The target was a toxin from Burkholderiaceae.

Target sequence: MAAKGRQLRLTPLAERDLEDIWRFTFEHWSLDQANRYHRDLIATLEALARGDKIGCVCTVRDGYCRYAVGSHVVFYRETDRTLDIIRILHQRMDVDRHL

Starting binder sequence: GIKKIIKKMKAAALAGDLDLLNSTMMEGVKLVQNMPPGEEDEEDEEYVEEVDEEGLSPKQKKVAISYRFYQRVLNRLAREQRRLLNLLNQ

All structures and effects on binding described here were computational predictions, and none was measured.

The first mutant carried Y70->T in helix 3 of the binder, where the tyrosine had hydrogen-bonded to target N35 and rested against both N35 and H38. The predicted effect on binding was a probable wash, and the starting design remained the incumbent. T70 made no consistent contact with the target, and binder K62 lost its contact with target E46. The tolerance of a much shorter side chain suggested that the ring and its hydrogen bond contributed little net benefit here.

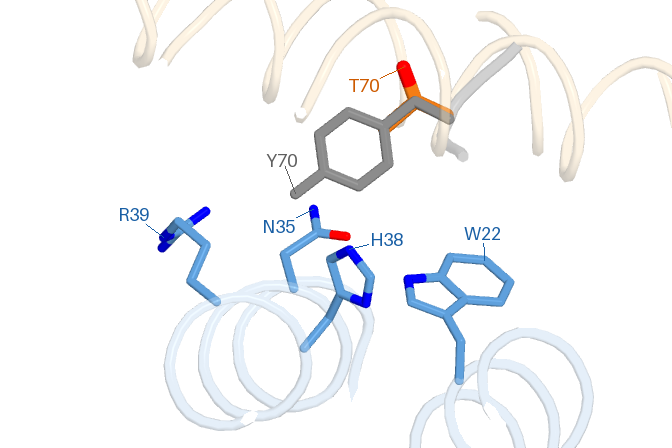
Y70->T beside target W22, N35, H38 and R39, with the old side chain in gray, the new one in orange and target residues in blue. The close-ups each come from a single predicted structure, whose polar contacts are dashed; some don't hold up in repeat predictions, and the text doesn't count them.

The replacement R76->K altered a helix 3 arginine that had formed a salt bridge with target E19 while lying close to the like charge of target R23. In terms of predicted binding, it was an improvement over the incumbent, and it was carried forward. K76 only grazed R23 and showed no salt bridge in this model. Lysine keeps the positive charge on a smaller head group, so reduced repulsion from R23 may have outweighed the lost pairing.

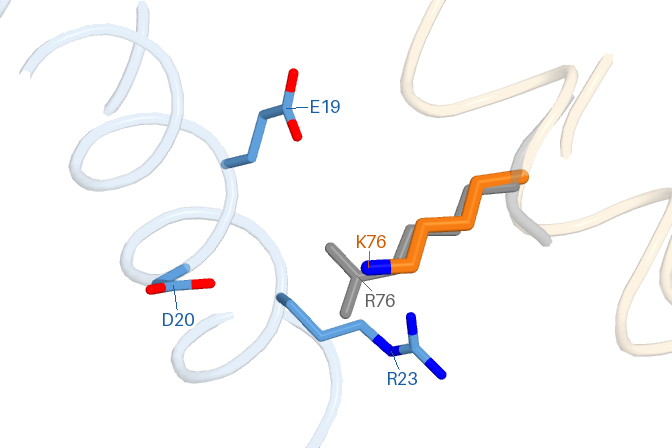
R76->K with target E19, D20 and R23.

The double mutant N22->W + L77->D changed an asparagine in helix 2 that had lain against target R39 and a leucine in helix 3 that had contacted target W22. Under these replacements, the interface was predicted to become far weaker, and neither was kept. The binder could not be placed reliably on the target. A bulky indole may have crowded R39, or a carboxylate may have been poorly suited to the target's tryptophan ring, but the two effects could not be separated.

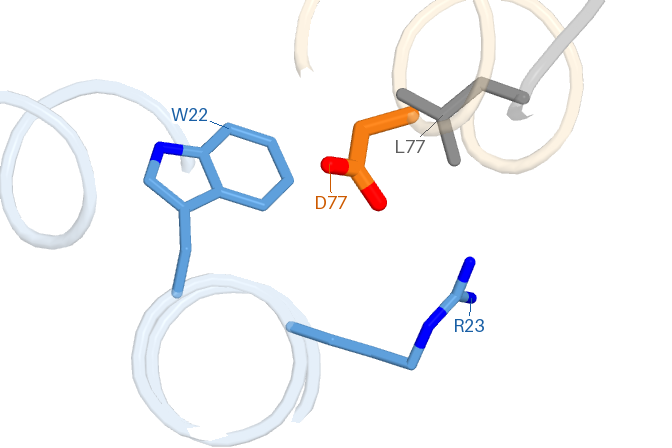
L77->D, one of the two replacements, with target W22 and R23.

E53->L lay in a binder loop, where the glutamate had made no persistent contact with the target. The replacement was computed to disfavor binding and was dropped. No dependable bound arrangement emerged, and the contacts did not explain why. An indirect effect of exchanging a charge for a hydrophobic group, perhaps on the binder's own fold, was one possibility.

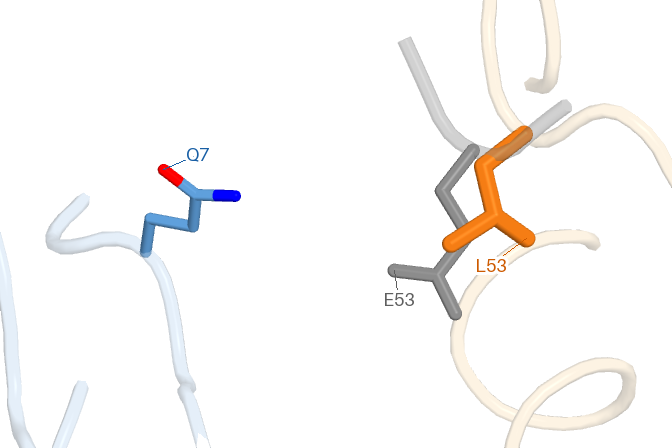
E53->L with target Q7.

K76->G removed the helix 3 side chain that had been in glancing contact with target R23. With this replacement, predicted binding went down, so lysine was retained. G76 still brushed R23, and binder I65 gained a contact with target L10. However, the salt bridge from binder E80 to target R23 disappeared, as did the hydrogen bond from binder S66 to target H38 and the packing of binder Y70 against target N35. Glycine favors helices poorly, and a less stable helix 3 could account for losses spread over several turns.

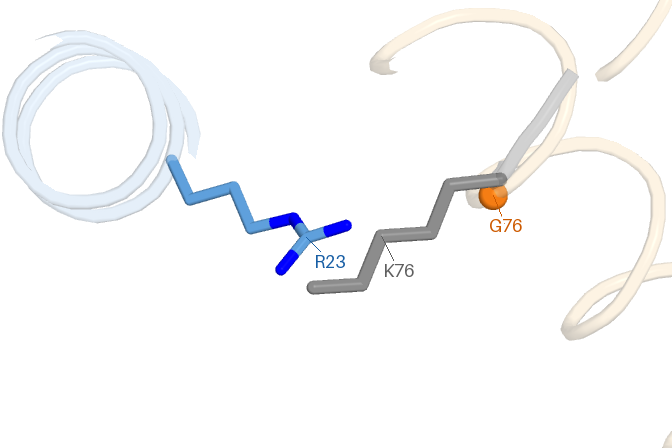
K76->G with target R23.

One turn farther along helix 3, E80->L replaced the glutamate that had formed a salt bridge with target R23. The computed result was a probable impairment of binding, and a large one, so the incumbent stood. The mutant had no trustworthy placement on the target. Leucine cannot balance the charge of an arginine, which suggested that the ion pair helped to secure this end of the helix.

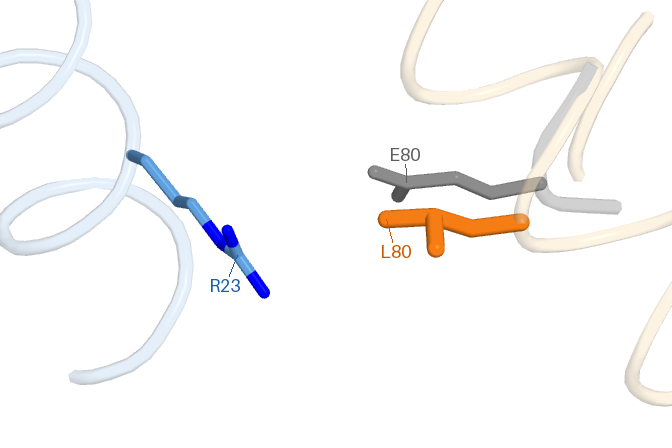
E80->L with target R23.

The single replacement L77->E put an acid in place of the helix 3 leucine that had rested on target W22. For modelled binding, this was a step backward from the incumbent, and it was not adopted. The complex was too uncertain for new contacts to be assigned. The likely cost was the exchange of a nonpolar partner for the indole ring for a charged group that prefers water. The same cost might have contributed to the earlier result with aspartate.

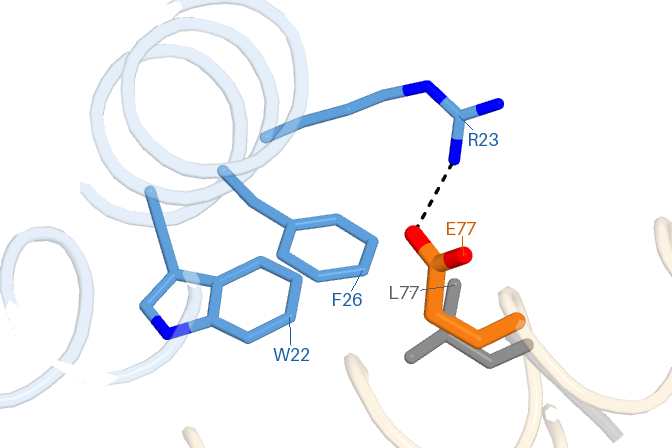
L77->E with target W22, R23 and F26.

Both replacements in L18->P + V29->I fell in helix 2, where binder L18 had touched target R39 and binder V29 had nestled among target W22, F26 and L31. The interface was expected to become much weaker under this pair, and the mutant was set aside. No reliable binding geometry was obtained. Proline lacks the backbone amide hydrogen that a helix uses and was the more obvious suspect, although crowding by the larger isoleucine could not be excluded.

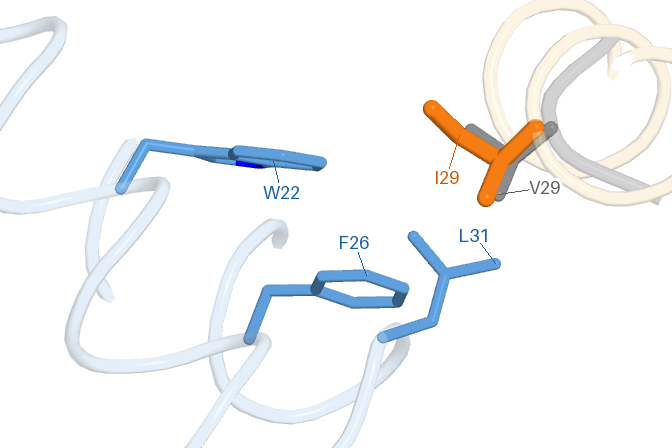
V29->I, one of the two replacements, with target W22, F26 and L31.

V29->R changed the same valine alone, introducing a long, charged side chain where the binder had met target W22, F26 and L31. This replacement within the binding region disfavored binding in the prediction, and valine stayed. R29 lay against F26 and hydrogen-bonded to its backbone, and the binder shifted on the target. Binder N22 now reached target L31, and binder M25 and M26 reached target F26. In helix 3, however, K62, S66 and F69 lost their respective contacts with target E46, H38 and L18. The hydrophobic patch apparently could not accommodate arginine without displacing the other binding helix.

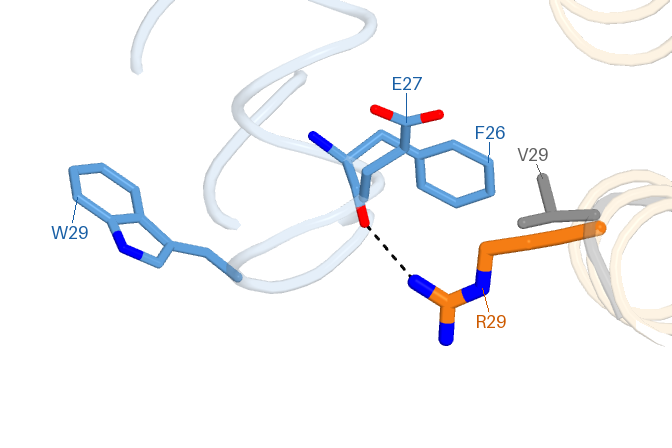
V29->R with target F26, E27 and W29, the old binder being superimposed on the new pose.

K62->Y replaced a helix 3 lysine that had lain against target E46. The prediction was a probable improvement in binding, and the mutant became the incumbent, now carrying Y62 and K76. The tyrosine contacted the same glutamate, so no new partner explained the gain. Its broad, rigid ring may have offered a better packing surface than the flexible lysine, even at the expense of a complementary charge.

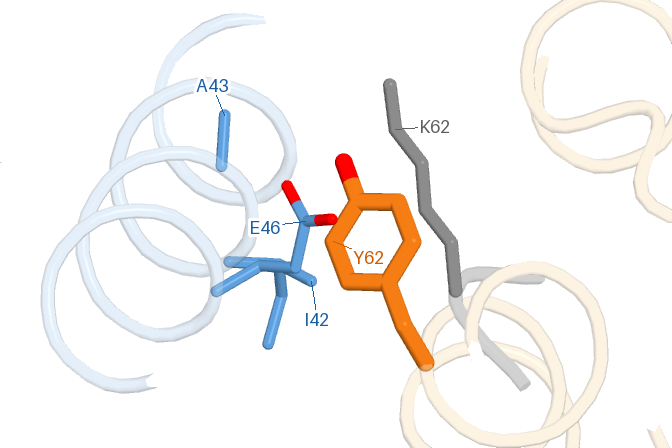
K62->Y with target I42, A43 and E46.

Y70->L exchanged an aromatic side chain for an aliphatic one at a helix 3 position that, in this incumbent, had leaned on target H38. In terms of computed binding, it fell behind the incumbent and was not kept. L70 still touched H38. Elsewhere, binder N22 gained a backbone hydrogen bond with target N35, binder S66 met target I42, and binder R72 formed a salt bridge with target E15. These additions did not explain the decline, and they showed that more contacts need not mean a more favorable prediction.

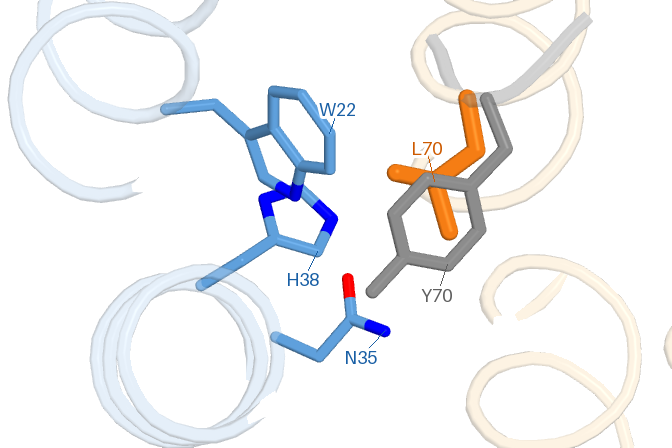
Y70->L with target W22, N35 and H38.

K30->M altered a helix 2 lysine that had no stable partner on the target. Under this replacement, the modelled interface became weaker, and the incumbent was unchanged. M30 likewise made no lasting contact, leaving the result without a direct structural explanation. Loss of a charge may have affected the binder itself.

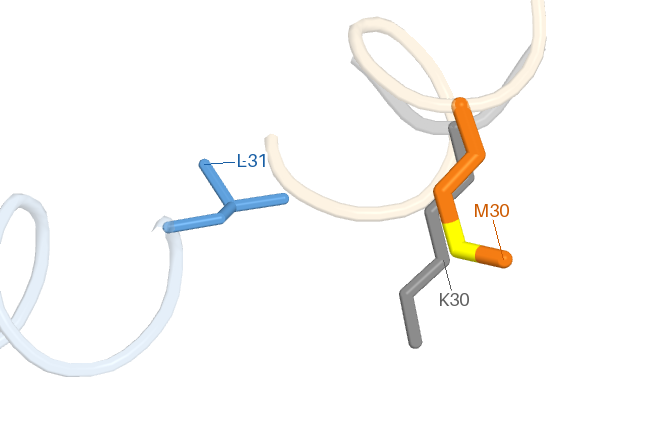
K30->M with target L31.

The mutant L18->E + F69->I involved both binding helices. Binder L18 in helix 2 had rested against target R39, and binder F69 in helix 3 had contacted target L18, E19, W22 and H38. Together, the replacements were predicted to favor binding strongly, and both entered the incumbent. E18 preserved the packing against R39 and added a salt bridge to it. I69 retained target L18, E19 and H38 but exchanged W22 for E15. Nearby, binder R68 and R72 each gained a salt bridge with target E15, and R72 also settled against E19. Charge pairing at R39 and a closer approach of helix 3 around the smaller isoleucine were both plausible causes, but neither replacement was tested alone.

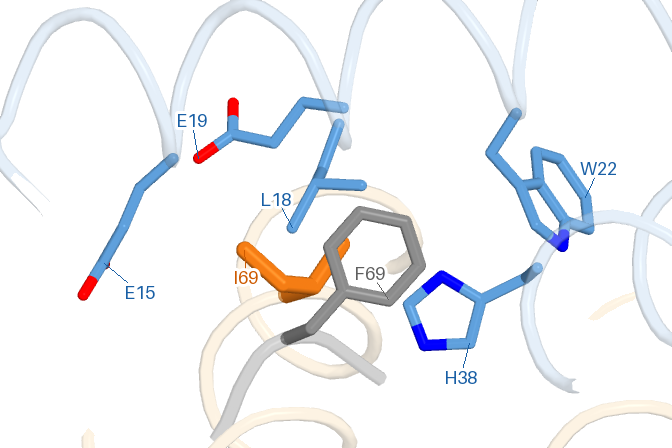
F69->I, one of the two replacements, with target E15, L18, E19, W22 and H38.

S66->I + L77->I introduced two isoleucines into helix 3, where S66 had hydrogen-bonded to target H38 and L77 had lain against target W22 and R23. When both were made, expected binding dropped sharply, and the pair was discarded. The position of the binder could not be established with confidence. Isoleucine at 66 removed a hydroxyl and added bulk, while at 77 it moved the branch point nearer the backbone. Either change, or both, could have spoiled the fit.

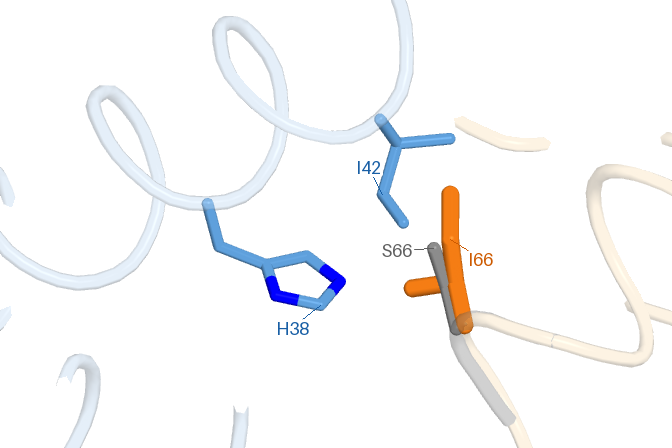
S66->I with target H38 and I42, the mutant being superimposed on the pose of the earlier design.

R72->N shortened and neutralized a helix 3 residue that had formed salt bridges with target E15 and E19 and packed against the latter. The computed effect on binding was probably negligible, and arginine was retained. N72 stayed against E19 and hydrogen-bonded to it. A neutral polar contact seemed sufficient here, perhaps because other basic binder residues lay near this acidic patch.

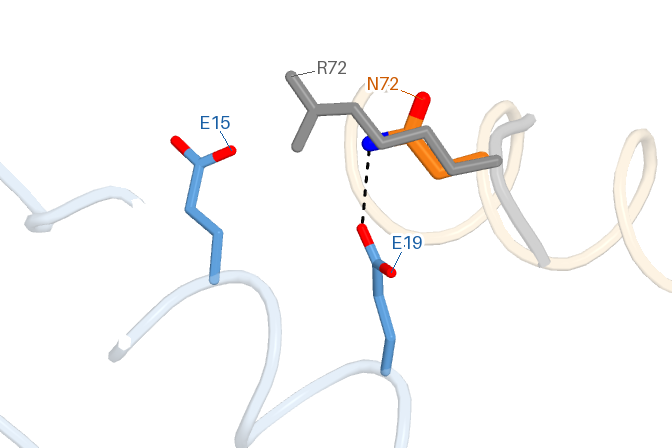
R72->N with target E15 and E19.

Y70->L was then made in the background containing E18 and I69, where the tyrosine had hydrogen-bonded to target N35 and touched target H38. In terms of predicted binding, it was neither a gain nor a loss, and the incumbent kept its tyrosine. L70 gave up the hydrogen bond and packed against target W22 as well as H38. Because the same replacement had been unfavorable earlier, its effect appeared to depend on its neighbors. With isoleucine in place of binder F69, leucine may have found compensating access to W22.

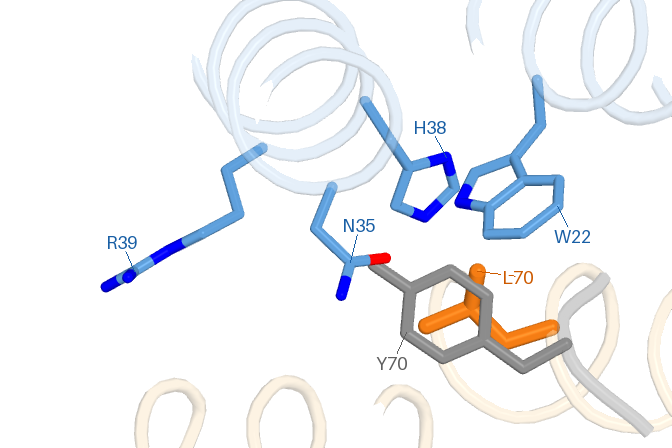
Y70->L with target W22, N35, H38 and R39.

The best design overall was therefore L18->E + K62->Y + F69->I + R76->K. It was predicted to bind far better than the starting design, and its interface was modelled with confidence.

Final binder sequence: GIKKIIKKMKAAALAGDEDLLNSTMMEGVKLVQNMPPGEEDEEDEEYVEEVDEEGLSPKQKYVAISYRIYQRVLNKLAREQRRLLNLLNQ

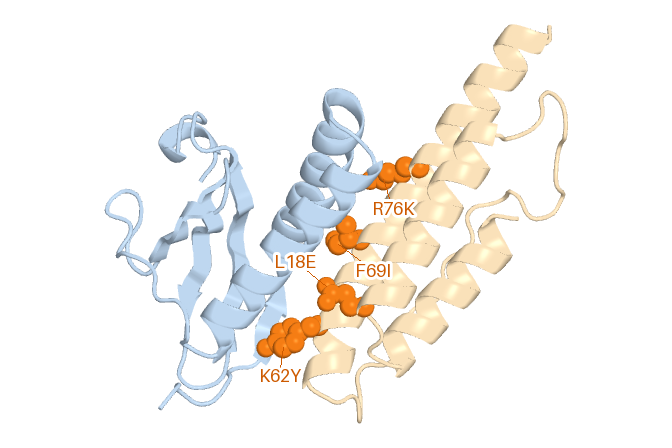
The whole final complex, with the target in pale blue, the binder in pale orange and the side chains that differ from the start as orange spheres.

Taken together, the predictions favored a binder that presented two intact helices, with nonpolar side chains over the target's hydrophobic surface and complementary charges around it. In the final model, binder M25, V29, V73 and L77 surrounded target W22, with V29 also reaching F26 and L31. The preferred residues were valine at 29, leucine at 77 and tyrosine at 62, whose ring lay against target L8 and E46. Glutamate at 18 and isoleucine at 69 were favored as a pair. Acidic binder residues faced the target's arginines, with E18 and D19 at R39 and E80 at R23, while binder R68, R72 and K76 faced target E15 and E19. Lysine was preferred to arginine or glycine at 76, and in the final model it paired with target E19 despite lying near target R16.

Position 72 tolerated asparagine, and position 70 tolerated threonine or, in one of two backgrounds, leucine. The predictions argued against a charge at 29 or 77, a hydrophobic residue in place of E80, and hydrophobic replacements of K30 or E53, although those two made no steady contact with the target. Proline at 18, tryptophan at 22 and isoleucine at 29, 66 or 77 appeared only in strongly disfavored double mutants, so each remained suspect without being individually implicated.